# Side-chain swaps in an antibody against a DUF4326 protein

The target was a DUF4326 domain-containing protein from Alphaproteobacteria.

Target sequence: MGEPIRMQRKRTPGWKMPPNTVSVTRPGKWGNPLRVGMWKDFTAADAVRQYQAWLDRDPAVRSYENCFGKPPSCEEIRAELGGKNLACWCALDQPCHADVLLELANRPSAPEPQHNGERR

Starting antibody Fv, with heavy chain (HC) and light chain (LC) each numbered sequentially: VH: QVQLPESGPRLVKPSETLSLTCSVSGESISINYYSWTWIRQHPGKGLEWIGNIYYNGDTNYSPSLKTRLTISIDTSKNQFYLRLNSATAADTAVYYCARKTTYFDDESGLLTKIDVWGQGTTVTVSS VL: DIVMTQSPLSLPVTPGEPASISCRSSQSLQLFPGVNFLDWYLQKPGQSPQLLIYLASKRASGVPDRFSGSGSGTYFTLKISRVEAEDVGVYYCMQSLENPYTFGQGTKVEIK

The predicted pose of the binder on its target:
Amino acid sequence: MGEPIRMQRKRTPGWKMPPNTVSVTRPGKWGNPLRVGMWKDFTAADAVRQYQAWLDRDPAVRSYENCFGKPPSCEEIRAELGGKNLACWCALDQPCHADVLLELANRPSAPEPQHNGERR
Amino acid sequence: QVQLPESGPRLVKPSETLSLTCSVSGESISINYYSWTWIRQHPGKGLEWIGNIYYNGDTNYSPSLKTRLTISIDTSKNQFYLRLNSATAADTAVYYCARKTTYFDDESGLLTKIDVWGQGTTVTVSS
Amino acid sequence: DIVMTQSPLSLPVTPGEPASISCRSSQSLQLFPGVNFLDWYLQKPGQSPQLLIYLASKRASGVPDRFSGSGSGTYFTLKISRVEAEDVGVYYCMQSLENPYTFGQGTKVEIK
């Protein structure tokens, strides 16, 4: 049918998780430990940036692994989330860590360096 | 309810391998927000974290022990293990297995704690 | 390694009185505002350690209200508002921010 999409979970009576959809909310391994508003001016975009840094194992946030555990690997992300819609509570017009997971889960498995970009 | 009995030889000769088993009862070891932990207590020196393992086999080791240390897991037996090669008298201690829980809650954010401990087993390294 | 230093190392107490134990770390344990990776444990005589406080100030399940934790950064305090006879043992602080996790030396709390 179409490419996997990010979806918003609803609390309305009768709403059900669509088929081929995985929840990426807390609690669970796909949840973002960083929460909007943890301190003044910590935005949804900040939470997503910190989530990305954790997934990338950025040295500036190495302590995240000791505190939150190792991030999911790219292989785990592809295997468990590839081809699936990702659902979270976040409004669709707001940044969400589900967007990061969606991109990584459906990224082509083999790079094409010769024609996408010059070797630099 | 959840119990973590440790088992293995109580006397180990120097240069031999110290091997312990932690048997997890009352729940499955295959839960992604747990890390299964070894901690030891030397006579008169307090507590020392050794390392941990996740259900998928991922490990973290104390740097001071890393070259001699192996932690492994067998999810079909609901057990995880400690092996410490080339034992010396300095490895004489009470060894605990423990469960660390890391859980992300939408309301409170992070919950991370070592909340279940085994009873401990004394291992003596002596000729 | 992050060094954890407890004070005092020995704390005689009278039942019904308050008690306070401090813990200092050689580096900040604060990852975000209000989130400090500092735990407190009690090891009663002949027993395994048991968790009292996690993330500096959160009481573990089943831990009485007389126990409270506070502090941030590099200085933390465990308080017992009214000591009971069952509170004797060795108290440890532990940081879980960086590998290896490290404990303080322990504070022995005993009656009288």

All structures and outcomes below were computed with a structural model and, although plausible, have not been checked by experiment.

## 1. HC position 32

Swapping HC asparagine 32 to glutamine left predicted affinity about the same. Both amides, in CDR-H1, rested against target Lys29, so the extra length found no new partner. HC Tyr55 lost its hydrogen bond to that lysine. The starting design remained the template, the best design so far and the basis for the next mutant.

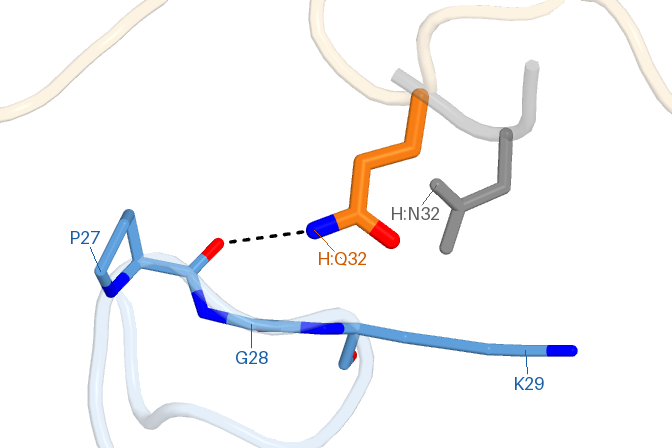
HC asparagine 32 to glutamine beside target Pro27, Gly28 and Lys29, with the old side chain gray, the new one orange and target residues blue. The close-ups each come from a single predicted structure, whose polar contacts are dashed; some don't hold up in repeat predictions, and the text doesn't count them.

## 2. HC position 58

With HC aspartate 58 changed to asparagine, predicted binding was weaker. The CDR-H2 aspartate had lain against target Lys70, whereas the mutant could not be placed reliably. Asparagine has a similar shape but no charge, suggesting that a negative group helped beside this lysine. The template was kept.

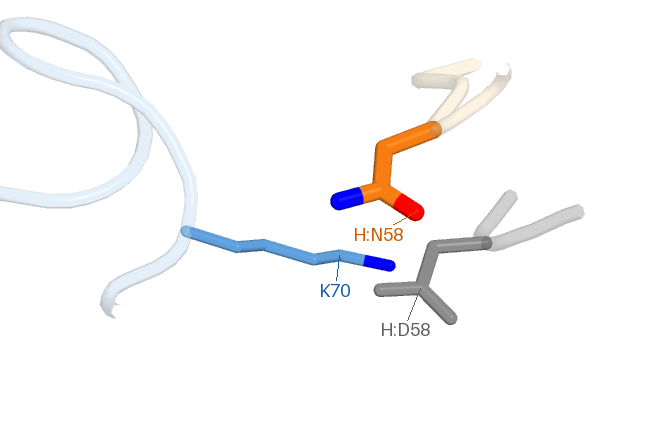
HC aspartate 58 to asparagine beside target Lys70.

## 3. HC positions 102 and 103

Two CDR-H3 swaps, HC threonine 102 to serine and HC tyrosine 103 to proline, were together predicted to be tolerated, with little net change. The threonine had touched target Phe68, while the serine had no consistent partner. The proline met target Pro33 and Phe68, replacing the tyrosine's contact with target Pro27.

HC Ser108 gained a backbone hydrogen bond to target Arg35, but target Arg26 lost its contact with HC Phe104 and its salt bridge to HC Asp106. These changes may have cancelled out. Neither swap was carried forward.

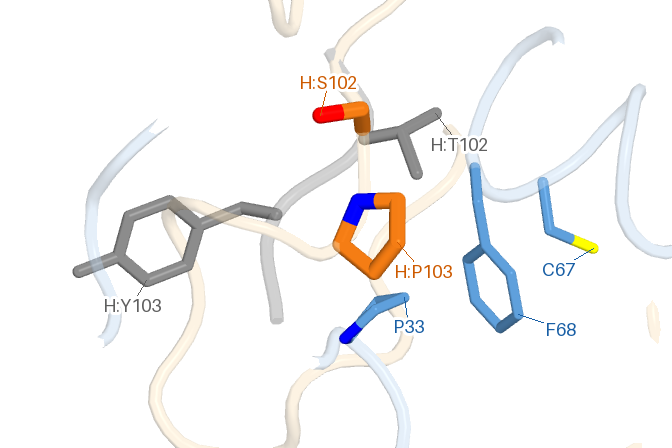
HC threonine 102 to serine and tyrosine 103 to proline near target Pro33, Cys67 and Phe68, with the old binder overlaid on the new pose.

## 4. LC position 33

Predicted affinity increased when LC proline 33 was changed to isoleucine. This CDR-L1 position kept its contact with target Trp39 and added a backbone-to-backbone hydrogen bond with target Met38. Proline has no backbone NH and restricts loop shape, so replacing it probably allowed the bond while preserving a nonpolar surface for the tryptophan.

The antibody also shifted. HC Tyr54 formed a hydrogen bond to target Glu65 and, along with HC Asn56, met target Lys70. HC Asn32 and Tyr55 lost their interactions with target Lys29, and HC Phe104 left target Arg26. This mutant became the template.

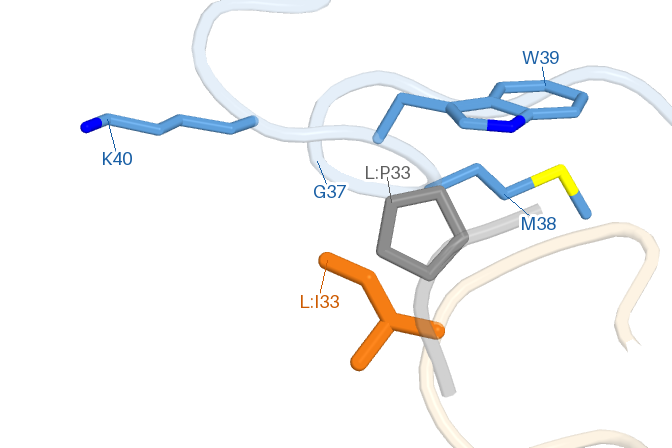
LC proline 33 to isoleucine beside target Gly37, Met38, Trp39 and Lys40.

## 5. HC position 112

Changing HC threonine 112 to aspartate brought a large predicted loss. The CDR-H3 threonine had hydrogen-bonded to the backbone of target Asn66, and the mutant gave no dependable binding geometry. A charged aspartate cannot donate a hydrogen bond as a hydroxyl can, and it may have been costly to bury against the target's helix. Threonine stayed.

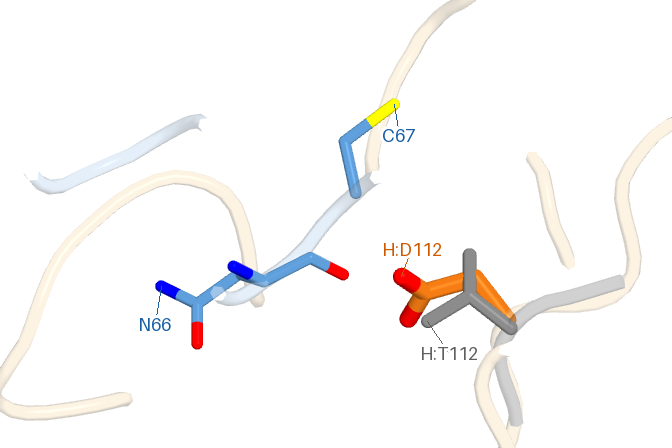
HC threonine 112 to aspartate near target Asn66 and Cys67, with the mutant overlaid on the template's pose.

## 6. LC position 37

Swapping LC phenylalanine 37 to isoleucine made little difference to predicted binding. Both residues, in CDR-L1, touched target Cys67, so an aromatic ring seemed unnecessary there. HC Lys100 gained a hydrogen bond to the target Asn66 backbone, and HC Leu110 and LC Leu31 reached target Phe68. In exchange, HC Thr102 left target Phe68 and Gly69, and HC Leu110 left target Cys67. The template did not change.

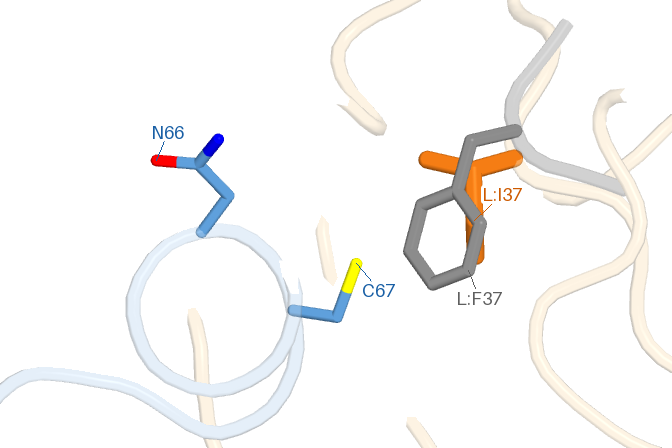
LC phenylalanine 37 to isoleucine beside target Asn66 and Cys67.

## 7. HC positions 54 and 103

Combining HC tyrosine 54 to leucine with HC tyrosine 103 to serine was predicted to be highly damaging. HC Tyr54 had hydrogen-bonded to target Glu65 and lain against target Lys70, while HC Tyr103 had no regular partner. The mutant's placement was uncertain. Leucine's lack of a hydroxyl offers one explanation, but the serine could also have disturbed CDR-H3. Both swaps were dropped.

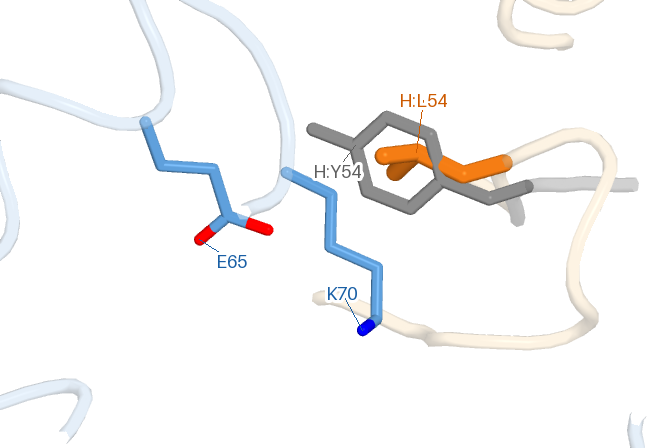
HC tyrosine 54 to leucine near target Glu65 and Lys70, with the mutant overlaid on the template's pose.

## 8. HC position 106

Predicted affinity decreased sharply with HC aspartate 106 changed to glutamate. The CDR-H3 aspartate had formed salt bridges with target Arg26 and Arg35, and the model found no convincing arrangement for the mutant. Because the charge was preserved, the extra methylene may have put the carboxylate out of position between the arginines. The template retained aspartate.

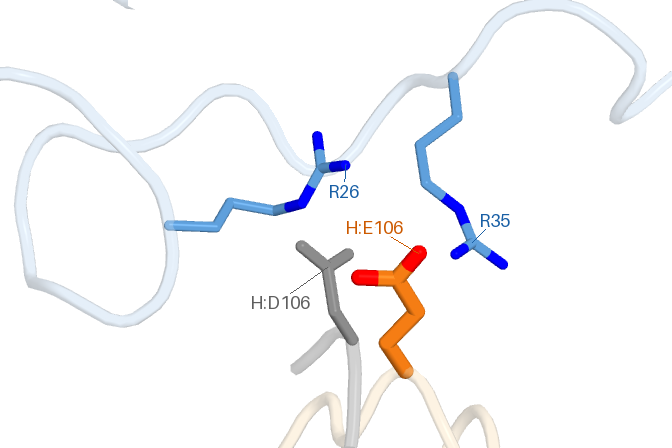
HC aspartate 106 to glutamate near target Arg26 and Arg35, with the mutant overlaid on the template's pose.

## 9. HC position 57 and LC position 98

The mutant carrying HC glycine 57 to aspartate and LC glutamate 98 to histidine had weaker predicted binding. The CDR-H2 glycine had only grazed target Arg119, and the aspartate made no lasting contact. In CDR-L3, the glutamate had brushed target Ser63 and Asn66, and the histidine brushed only the latter.

Elsewhere, HC Tyr54 lost its hydrogen bond to target Glu65, HC Asn56 left target Lys70, and HC Thr102 left target Gly69. Replacing a flexible glycine might have distorted CDR-H2, although neither swap was tested alone. Neither was kept.

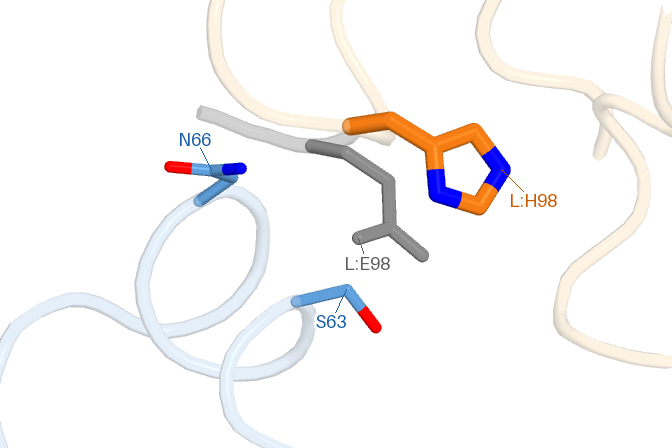
LC glutamate 98 to histidine beside target Ser63 and Asn66.

## 10. HC position 32 and LC position 37

Pairing HC asparagine 32 to phenylalanine with LC phenylalanine 37 to valine gave a predicted gain. Where the asparagine had scarcely reached target Lys29, the new ring lay against target Gly28 and Lys29. A flat ring can cover a glycine and the nonpolar stem of a lysine. The valine preserved the contact with target Cys67.

As in mutant 6, HC Lys100 bonded to the target Asn66 backbone, and HC Leu110 and LC Leu31 reached target Phe68. Contacts lapsed between HC Thr102 and target Gly69, HC Leu110 and target Cys67, and LC Leu31 and target Trp39. The credit belonged to the pair, and both swaps entered the template.

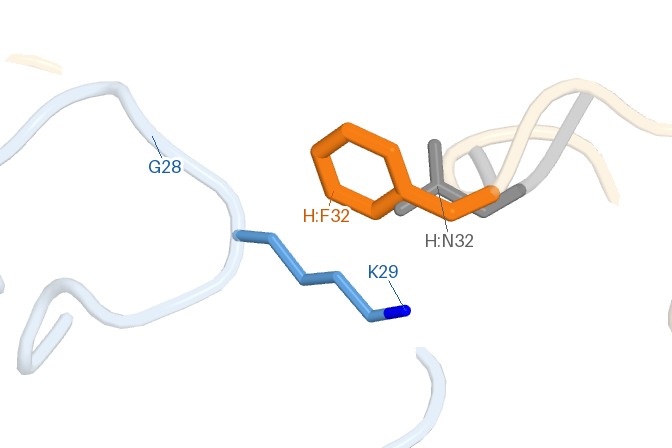
HC asparagine 32 to phenylalanine beside target Gly28 and Lys29.

## 11. HC positions 102 and 104

Predicted binding was far weaker with HC threonine 102 to proline and HC phenylalanine 104 to aspartate. The threonine had touched target Cys67 and Phe68, and the phenylalanine had nestled among target Pro33, Arg35, Met38 and Phe68. No trustworthy pose emerged for the mutant. A small charged group probably suited that largely nonpolar patch poorly, and proline may have strained the loop. The template stood.

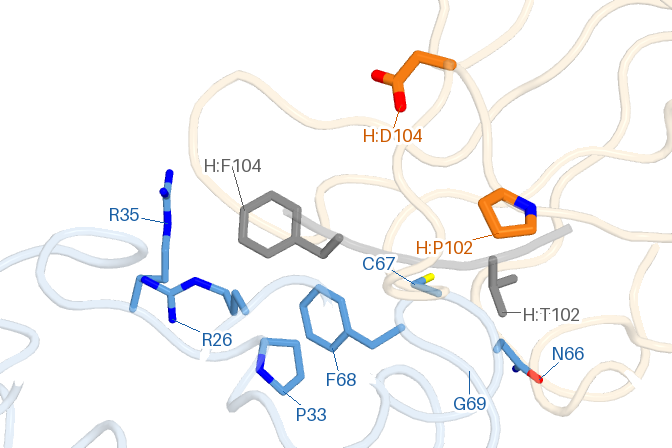
HC threonine 102 to proline and phenylalanine 104 to aspartate near target Pro33, Arg35, Cys67 and Phe68, with the mutant overlaid on the template's pose.

## 12. HC position 104

HC phenylalanine 104 to tyrosine was predicted to be tolerated, without a clear gain. The ring still met target Pro33, Arg35 and Met38, and it gained a hydrogen bond to the arginine while losing contact with target Phe68. Either aromatic residue seemed to suit this patch. Phenylalanine remained in the template.

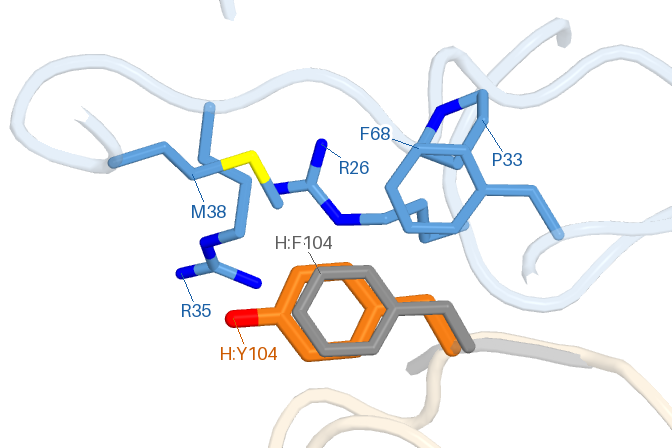
HC phenylalanine 104 to tyrosine among target Arg26, Pro33, Arg35, Met38 and Phe68.

## 13. HC positions 32 and 61

A large predicted loss followed HC phenylalanine 32 to isoleucine combined with HC tyrosine 61 to valine. The phenylalanine had covered target Gly28 and Lys29, while the CDR-H2 tyrosine had no stable contact with the target. The mutant could not be positioned with confidence. Earlier designs had managed without a ring at HC position 32, so poor fit of the branched isoleucine, or lost internal support from the tyrosine, may have contributed. Both swaps were discarded.

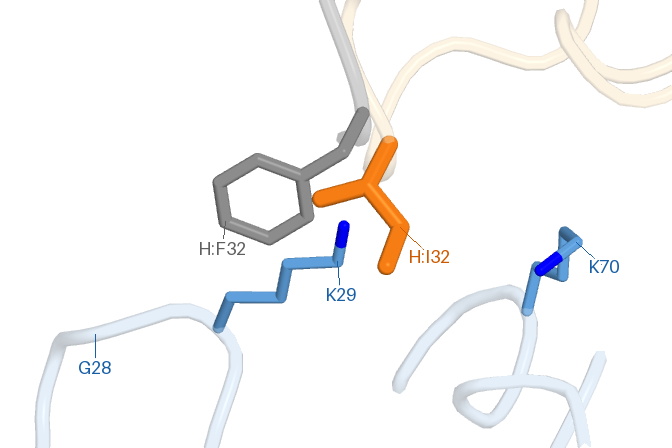
HC phenylalanine 32 to isoleucine near target Gly28, Lys29 and Lys70, with the mutant overlaid on the template's pose.

## 14. HC position 102

On its own, HC threonine 102 to serine was predicted to be advantageous. The serine kept the contact with target Cys67, gave up target Phe68 and hydrogen-bonded to the target Asn66 backbone. HC Tyr103 also bonded to the target Gly28 backbone, while LC Leu31 met target Ser63 and LC Asn99 met target Arg62.

Removing a methyl group may have let the hydroxyl approach the helix more favorably. The same swap had brought no gain in mutant 3, on an earlier template and beside a proline, so its benefit apparently depended on context. This mutant became the template.

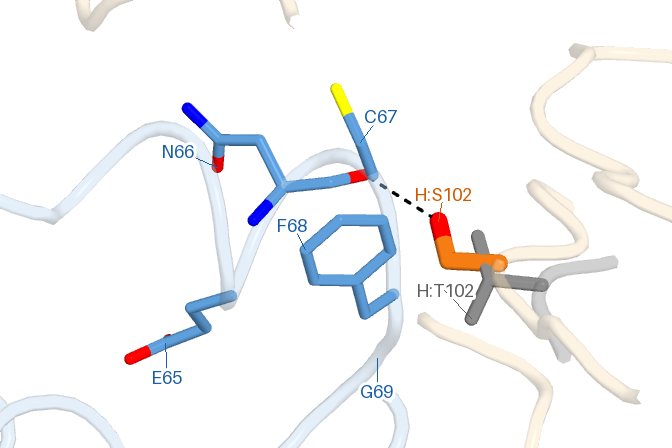
HC threonine 102 to serine beside target Glu65, Asn66, Cys67, Phe68 and Gly69.

## 15. HC position 110

Predicted affinity decreased when HC leucine 110 was changed to arginine. The CDR-H3 leucine had rested on target Phe68, whereas the arginine only skimmed target Pro27, probably leaving the aromatic ring less well covered.

HC Ser102 lost its bond to target Asn66, HC Asn56 left target Lys70, and the hydrogen bond from HC Tyr54 moved to the backbone of target Glu65. New backbone bonds from HC Ser102 to target Gly69 and HC Tyr103 to target Cys67 evidently did not compensate. Leucine was retained.

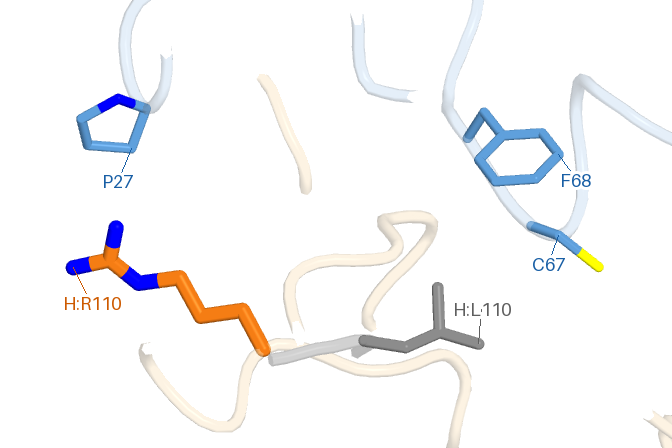
HC leucine 110 to arginine near target Pro27, Cys67 and Phe68.

## 16. HC position 102

Swapping HC serine 102 to arginine was predicted to be very damaging. In place of the serine's interactions with target Asn66 and Cys67, the arginine bonded to the target Phe68 backbone and lay against that residue and target Gly69.

The antibody shifted, and although HC Asp105 and Glu107 gained salt bridges to target Arg26, HC Tyr54 lost its hold on target Glu65 and Lys70. Arginine was probably too bulky for the original arrangement. The swap was not adopted.

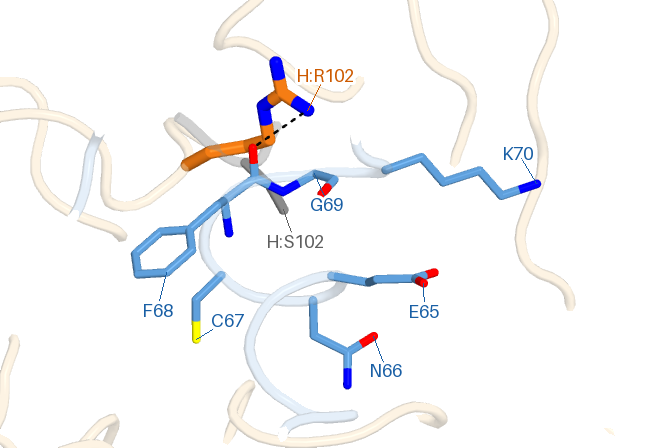
HC serine 102 to arginine beside target Glu65, Asn66, Cys67, Phe68, Gly69 and Lys70.

## The resulting design

Mutant 14 was the best overall, with a confidently modelled interface and much stronger predicted binding than the starting antibody. It carried LC proline 33 to isoleucine, HC asparagine 32 to phenylalanine, LC phenylalanine 37 to valine and HC threonine 102 to serine.

Final sequence: VH: QVQLPESGPRLVKPSETLSLTCSVSGESISIFYYSWTWIRQHPGKGLEWIGNIYYNGDTNYSPSLKTRLTISIDTSKNQFYLRLNSATAADTAVYYCARKTSYFDDESGLLTKIDVWGQGTTVTVSS VL: DIVMTQSPLSLPVTPGEPASISCRSSQSLQLFIGVNVLDWYLQKPGQSPQLLIYLASKRASGVPDRFSGSGSGTYFTLKISRVEAEDVGVYYCMQSLENPYTFGQGTKVEIK

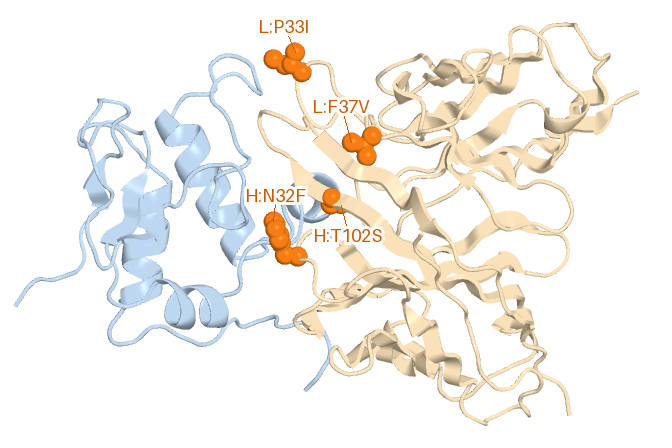
The final complex, with the target pale blue, the antibody pale orange and side chains that differ from the start shown as orange spheres.

## What the predictions favored

The interface centered on the target helix from Arg62 to Phe68. Target Asn66 drew hydrogen bonds from HC Lys100, Ser102 and Thr112 and from LC Leu97, Asn99 and Tyr101. Here the predictions favored small hydroxyl-bearing side chains at HC positions 102 and 112.

Nonpolar contacts lay alongside: leucine at HC position 110 against target Phe68, an aromatic ring at HC position 104 against target Pro33 and Met38, and LC Leu31, Phe32 and Ile33 around target Trp39. Isoleucine was favored over proline at LC position 33, probably for its backbone bond to target Met38. LC position 37 accepted several nonpolar residues against target Cys67, and its valine was favored together with phenylalanine at HC position 32, beside target Lys29.

The target's charged residues were matched by aspartate at HC position 106 for Arg26 and Arg35, aspartate at HC position 58 for Lys70, and tyrosine at HC position 54 for Glu65. The predictions argued against lengthening HC Asp106, neutralizing HC Asp58, or putting charged side chains at HC positions 102, 110 and 112, next to the target's helix.